The target is the ribosomal subunit interface protein from unclassified Candidatus Micrarchaeota.

Target sequence: MLKKIVAKVKSIRTHIVDSITRRPDVNVSGLKPEEKVFKESVEEECRRALGKIRKRVPNARISVHVKSSLKGKWYEIKGTLELPGGSMYASASDRELYGALIRVLYEFQEEARRVKSYGKKGGFK

Starting minibinder sequence: SPFEEFFAIADRFPDDEAIEAYIERGERLERELAAATDRGEKSRLRFQMQQEFVQAQEIARQQ

Computed backbone of the complex, before any changes:
């Protein structure tokens, strides 16, 4: 009985530690305090793009950094797509945060298609 | 709700024309969002509403 309890506690503790130390699949940074209203929406778009990418490249991750101009009239998105073989960087700017974000995420989706194109025949086919 | 915070800002500045303009744009975007059926269009409109909220907060801070 005691050995079963100890084994169960160890399993639970390991599971909790893995959850705590696991890096998030999507990371959003650079939002000013007044811009926190964007956070969930940016994360949702990143997760949607990541879902498409992971069909071709398992374990991919997305990080985006949001930079806004004074008065919030311009937004720059700098993104990193983390792949098993290395990272890809992209950036875009727009008057609309959505516009900049979608362009960065589109570049990541196109790159993921190219990685899967390195099949047995060794080409971009 | 970003709309509740938006209206709270407007209540503090009831005669400010810039704030009223943001309220009118927010109401238009809300109607467009309710009518939209395309996922991408809905997402763009939601981001635009949030962006208007951020700009309204900046105007309120300047008061």
């Amino acid at each position: 009985m005691l050995k079963k309890i100890v084994a169960k506690v160890k399993s639970i503790r390991t599971h909790i530690v893995d959850s705590i130390t696991r890096r998030p699949d999507v990371n959003v940074s650079g939002l000013k305090p007044e811009e926190k209203v964007f956070k969930e929406s940016v994360e949702e778009e990143c997760r949607r793009a990541l879902g498409k990418i992971r069909k071709r490249v398992p374990n991919a991750r997305i990080s985006v950094h949001v930079k806004s101009s004074l008065k919030g009239k311009w937004y720059e998105i700098k993104g990193t797509l983390e792949l098993p073989g290395g990272s890809m960087y992209a950036s875009a700017s727009d008057r609309e945060l959505y516009g900049a974000l979608i362009r960065v995420l589109y570049e990541f989706q196109e790159e993921a298609r190219r990685v899967k194109s390195y099949g047995k025949k060794g080409g971009f086919k | 709700s970003p709309f509740e915070e938006f209206f709270a800002i407007a209540d503090r500045f009831p005669d400010d024309e810039a704030i009223e303009a943001y309220i009118e744009r927010g109401e238009r975007l809300e109607r467009e969002l309710a009518a939209a059926t395309d996922r991408g269009e809905k997402s763009r409109l939601r981001f635009q509403m949030q962006q208007e909220f951020v700009q309204a907060q900046e105007i309120a801070r300047q008061q």

All structures and binding outcomes here are computed predictions, not laboratory measurements.

Q: Is predicted binding to the target preserved in the R44F variant?

A: No, it's sharply reduced. In the starting design, Arg44 on binder helix 3 forms a salt bridge with target Glu96 and rests against target Tyr98. Phenylalanine cannot pair with an acid, and the variant has no reliable bound structure. The charge pair may matter in this setting, so far as the old contacts can tell us. The start remains the running best.

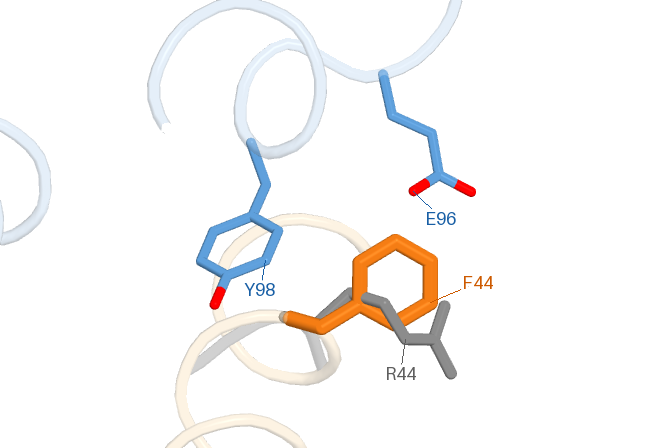
R44F near target Glu96 and Tyr98, overlaid on the earlier pose, with the old side chain gray, the new one orange and target residues blue. In every panel, a dashed line is a polar contact in that particular model; the text follows the consensus of the predictions, so the two can differ.

Q: Is modelled binding better after R46W, F47D and R61L, or not?

A: Not. It's far worse, with no dependable pose. Binder Phe47, on helix 3, nestles among target Phe38, Ser41, Val42, Glu45, Leu97, Tyr98 and Leu101, whereas the two arginines only graze the target. Aspartate would bring a negative charge into a largely oily pocket, next to a glutamate. That is the likeliest cause, though the swaps are not separated.

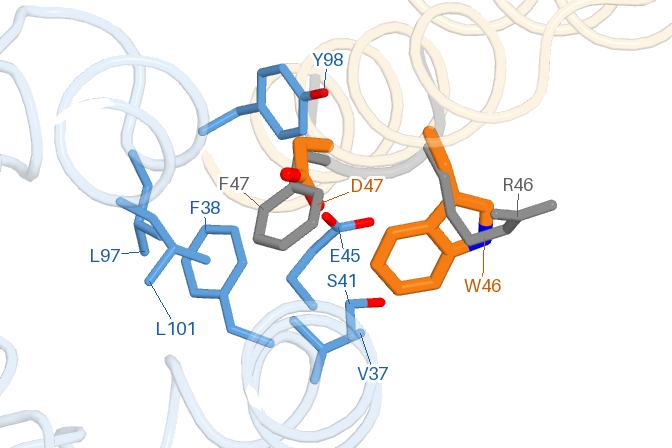
F47D and R46W overlaid on the earlier pose, near target Phe38, Ser41, Glu45, Leu97 and Tyr98.

Q: Is the combination of S43D, R44K and E58S a predicted upgrade over the running best for binding?

A: No, it's a downgrade. Binder Ser43 hydrogen-bonds to target Glu45; aspartate puts a like charge beside that acid, although it also pairs with target Arg48. Binder Lys44 still meets target Tyr98 but lacks the bridge to Glu96, and binder Ser58 hardly reaches target Lys71, which the glutamate lay against. Any of these helix 3 changes could contribute.

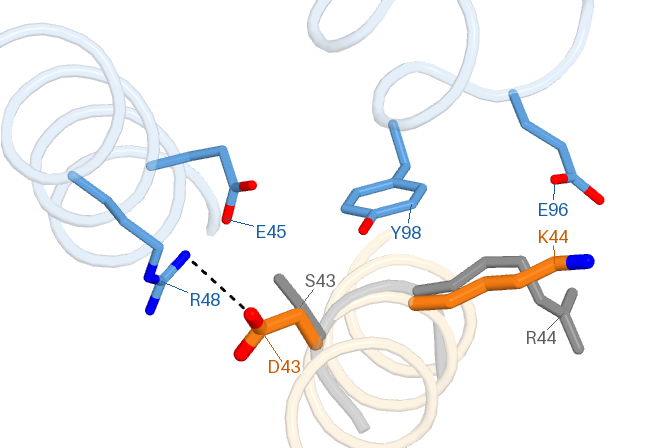
S43D and R44K with target Glu45, Arg48, Glu96 and Tyr98.

Q: Will E58Y let the binder engage the target more strongly in the model?

A: Yes, much more strongly. Near the end of binder helix 3, Glu58 touches only target Lys71. Tyrosine lies against target Glu34, Lys71 and Gly72 and hydrogen-bonds to Glu35. A broad, neutral ring with a hydroxyl plausibly suits this partly acidic patch better than another acid. Binder Gln55 also gains contacts with target Lys71 and Lys73, while some contacts with target Val37 and Tyr98 lapse. This variant becomes the running best.

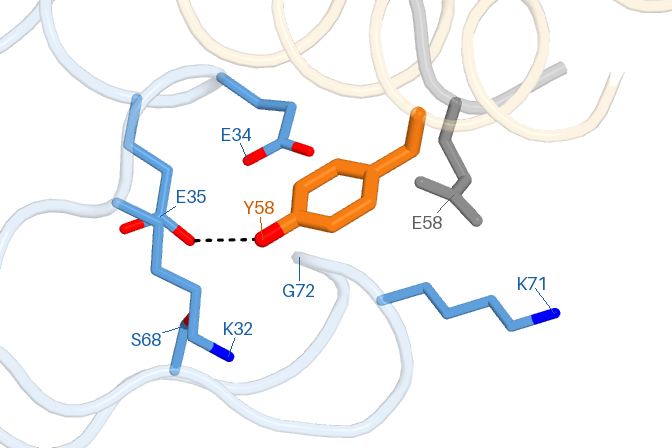
E58Y with target Glu34, Glu35, Lys71 and Gly72.

Q: Can you tell me whether Q50M, Y58D and R61Q together improve or worsen predicted binding?

A: They worsen it greatly, and no trustworthy complex emerges. Methionine cannot reproduce the hydrogen bonds from binder Gln50 to target Ser41 and the Val37 backbone. Binder Asp58 replaces the ring with a charge near target Glu34 and Glu35, while R61Q removes a salt bridge to that same Glu34. Lost polar contacts and repulsion may both play a part.

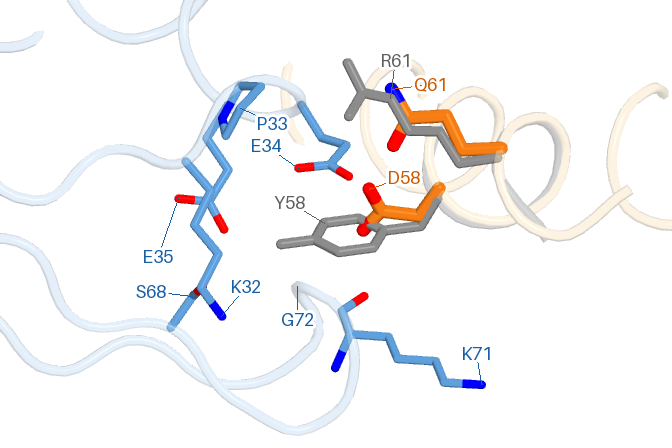
Y58D and R61Q overlaid on the earlier pose, near target Glu34, Glu35, Lys71 and Gly72.

Q: If the running best carries Y58T, is it expected to hold the target more firmly?

A: No, less firmly. Threonine only brushes target Glu34 and Lys71 and lacks the tyrosine's hydrogen bond to Glu35. Binder Gln55 and Gln62 also lose contacts with the target loop around Lys71. In this design, the ring's reach seems to help seat the end of the helix, and binder Tyr58 stays.

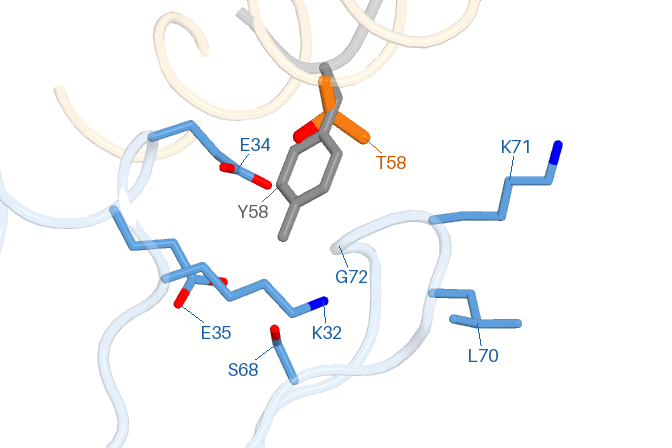
Y58T with target Glu34, Glu35, Leu70, Lys71 and Gly72.

Q: Is computed binding preserved in the variant with R46A, F53E and Y58K?

A: No, it's greatly reduced, and the binder cannot be placed with confidence. Binder Arg46 only skims target Ser41, and binder Phe53 has no lasting target contact, so the clearest loss is the ring at 58. Alanine and glutamate could also affect the binder's own fold, which leaves the blame unassigned.

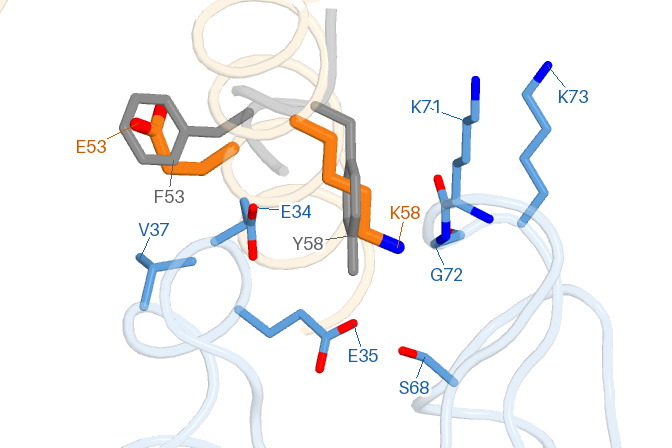
Y58K and F53E overlaid on the earlier pose, near target Glu34, Glu35, Val37 and Lys71.

Q: Is predicted binding better after Q57Y, or not?

A: Not better; about unchanged. Glutamine and tyrosine at this helix 3 position both lean on target Glu34. The pose shifts, but the larger side chain finds no additional partner. The running best still carries E58Y alone.

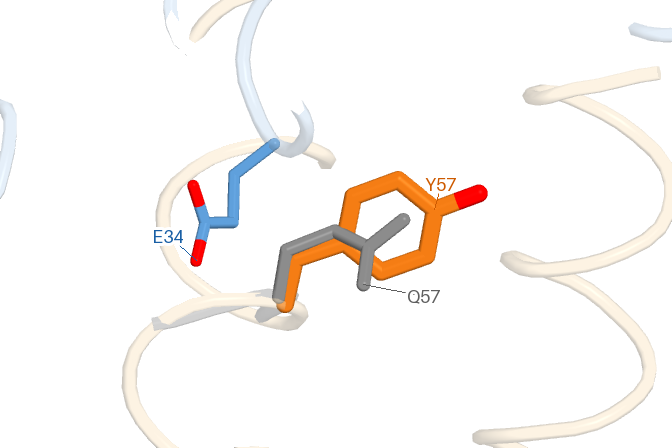
Q57Y beside target Glu34, with the old binder overlaid on the new pose.

Q: Is F13L an upgrade over the running best for modelled binding?

A: Yes, it's an upgrade. Position 13 lies in a binder loop, and neither side chain keeps in contact with the target. The gains appear on helix 1: binder Phe3 meets target Glu96, binder Glu4 pairs with target Arg95, and binder Phe7 meets target Lys73. The smaller leucine may let that helix settle differently, an indirect effect. F13L joins E58Y in the running best.

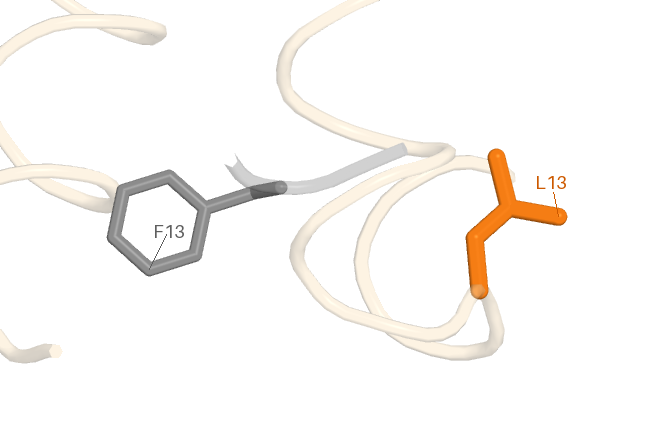
F13L, with the old binder overlaid on the new pose and no target residue near enough to draw.

Q: Can you tell me whether Q50N improves or worsens computed binding?

A: Neither; it looks neutral. The shorter asparagine on helix 3 still sits against target Val37 and Phe38, but gives up the hydrogen bonds to Ser41 and the Val37 backbone. Binder Arg39 also loses its bridge to target Glu45. These bonds appear dispensable here while the packing survives. The swap is not kept.

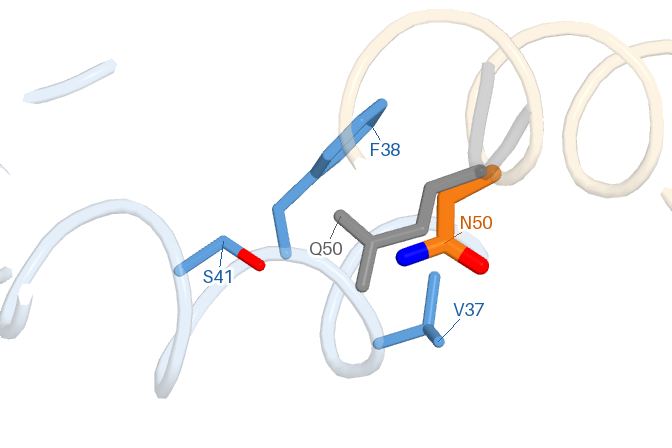
Q50N with target Val37, Phe38 and Ser41.

Q: Will R44W, Q51F and Y58E let the binder engage the target more strongly, as predicted by the model?

A: No, far less strongly, with no convincing bound arrangement. Binder Gln51 touches target Phe38 and hydrogen-bonds to the backbone of target Arg95 and Leu97, bonds that a phenylalanine side chain cannot make. Binder Glu58 returns an acid to the neighbourhood of target Glu35, and binder Trp44 adds bulk by target Tyr98. Each is a possible cause.

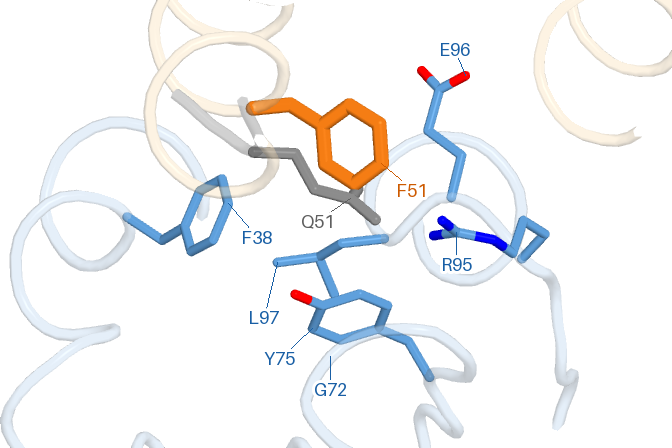
Q51F with target Phe38, Tyr75, Arg95, Glu96 and Leu97.

Q: With F13L now in place, is Q57Y expected to make the binder hold on more firmly?

A: No, less firmly. Either side chain again rests on target Glu34. Binder Arg46 gains a salt bridge with target Glu44, while binder Gln55 loses touch with target Lys73. These contacts do not clearly explain why a previously neutral swap now costs something. Binder Gln57 stays.

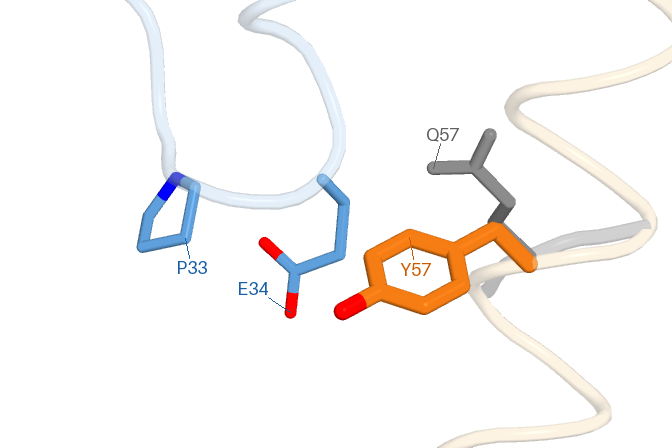
Q57Y with target Pro33 and Glu34.

Q: Is predicted binding preserved when F7L, Q57Y and R61E come together?

A: Yes, essentially preserved. Binder Leu7 keeps the contact with target Lys73, and binder Tyr57 the one with target Glu34. R61E turns a salt bridge with that glutamate into a meeting of like charges. New contacts, from binder Arg46 to target Glu44 and binder Gln51 to target Glu96, may offset this. None of the swaps is carried forward.

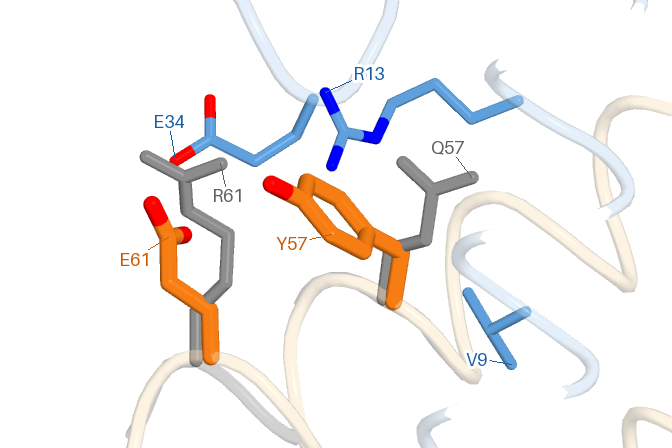
Q57Y and R61E with target Val9, Arg13 and Glu34, the old binder overlaid on the new pose.

Q: Is modelled binding better after Q48T, or not?

A: Not better; much the same. Binder Gln48 on helix 3 hydrogen-bonds to target Glu96, and threonine does too, suggesting that either polar group serves. Added contacts from binder Asp16 and Glu27 to target Met1 and Lys8, respectively, bring no evident benefit. The running best is unchanged.

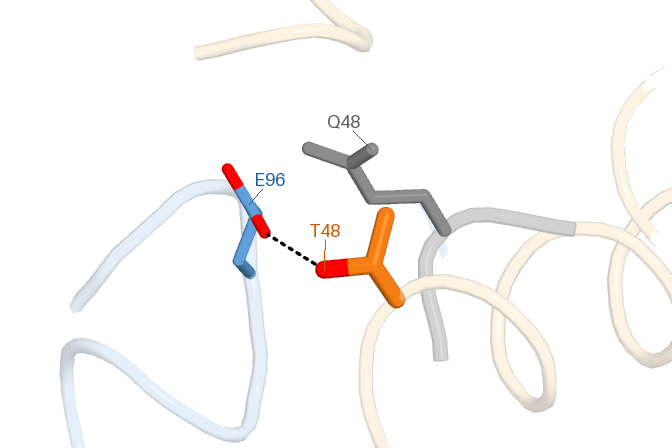
Q48T beside target Glu96.

Q: Is R44F a predicted binding upgrade over the current running best?

A: No, it's a sideways move. Binder Arg44 now lies against target Tyr98 without bridging to Glu96, and phenylalanine preserves that packing, although binder Gln48 loses its bond to target Glu96. The same swap is very costly in the starting design, perhaps because there it removes a salt bridge. The arginine stays.

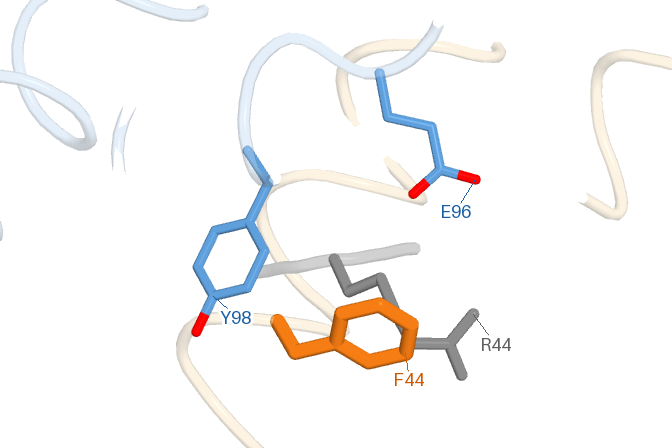
R44F with target Glu96 and Tyr98.

Q: Can you tell me whether F3S, E52S and Y58T together improve or worsen computed binding?

A: They improve it. The swapped residues hardly explain why: binder Ser3 largely withdraws from target Glu96, position 52 has no steady target contact before or after, and binder Thr58 only grazes the patch that tyrosine covered. Elsewhere, binder Phe7 moves from target Lys73 to Arg95 and Glu96, and binder Asp11 takes over from Glu4 in pairing with target Arg95. This rearrangement along helix 1 may outweigh the lost ring. Y58T alone is unfavorable in an earlier background, and no single swap can be credited here. All three enter the running best.

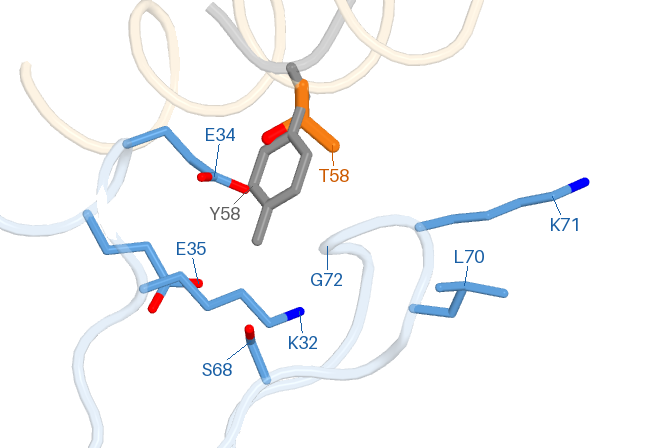
Y58T with target Glu34, Glu35, Leu70, Lys71 and Gly72.

Q: Will D11P let the binder engage the target more strongly in the model?

A: No, less strongly. Binder Asp11 on helix 1 forms salt bridges with target Lys73 and Arg95. Proline retains packing and a backbone hydrogen bond with that lysine but offers no charge, and binder Tyr22 loses its bond to target Arg95. The missing charge pairs probably matter, as may proline's tendency to disturb helices. The swap is dropped.

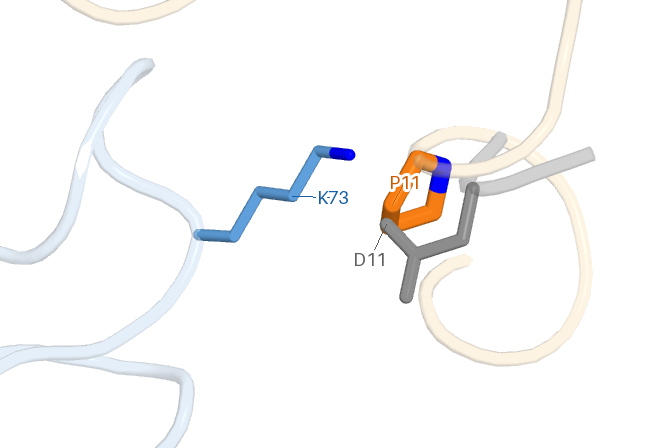
D11P beside target Lys73, with the old binder overlaid on the new pose.

Q: If the running best carries F47N, is it expected to hold the target more firmly?

A: No, less firmly. Asparagine hydrogen-bonds to target Ser41 and the Tyr98 backbone and still touches that tyrosine, but loses the ring's contacts with target Val42, Glu45, Leu97 and Leu101. New polar bonds apparently cannot repay the loss of hydrophobic filling, in keeping with the variant containing F47D. Binder Phe47 stays.

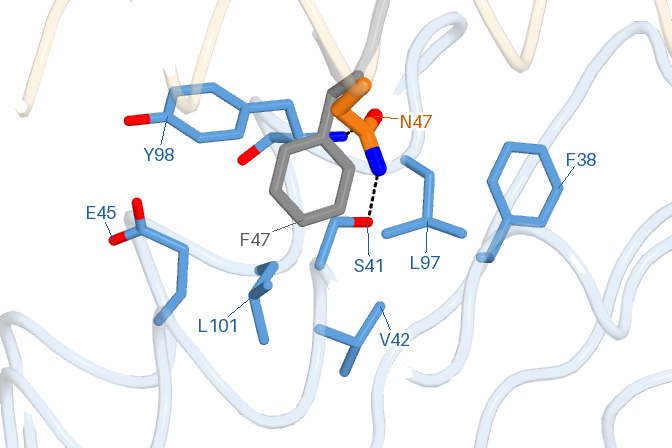
F47N with target Ser41, Val42, Glu45, Leu97, Tyr98 and Leu101.

The overall best design differs from the start by F3S, F13L, E52S and E58T. Its predicted binding is far better than the start's, and its interface is modelled with confidence.

Final sequence: SPSEEFFAIADRLPDDEAIEAYIERGERLERELAAATDRGEKSRLRFQMQQSFVQAQTIARQQ

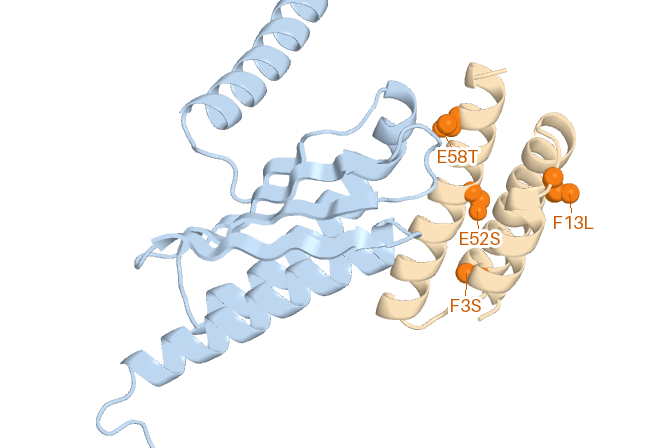
The whole final complex, with the target pale blue, the binder pale orange and side chains that differ from the start as orange spheres.

For this target, the predictions favor a helix that places a large hydrophobic side chain, binder Phe47, among target Val42, Leu97, Tyr98 and Leu101. Around it they favor neutral polar groups: binder Ser43 for target Glu45, binder Gln51 for the backbone of target Arg95 and Leu97, and binder Gln55 for the backbone of target Lys71, though none of these three is tested alone. Binder position 48 accepts glutamine or threonine, and position 50 glutamine or asparagine. On helix 1, they favor an acid at binder position 11, facing target Lys73 and Arg95, with binder Phe7 packed nearby and leucine at loop position 13.

Other preferences depend on context. Binder Arg44 seems to matter most when it pairs with target Glu96. At binder position 58, tyrosine beats glutamate and threonine in single swaps, yet threonine serves in the best design alongside other changes. The predictions argue against small polar or charged residues at binder position 47 and proline at 11, and show no gain from tyrosine at 57. Less certainly, since the evidence comes mostly from combined swaps, they disfavor an acid at 43, an aromatic ring at 51 and a charge of either sign at 58.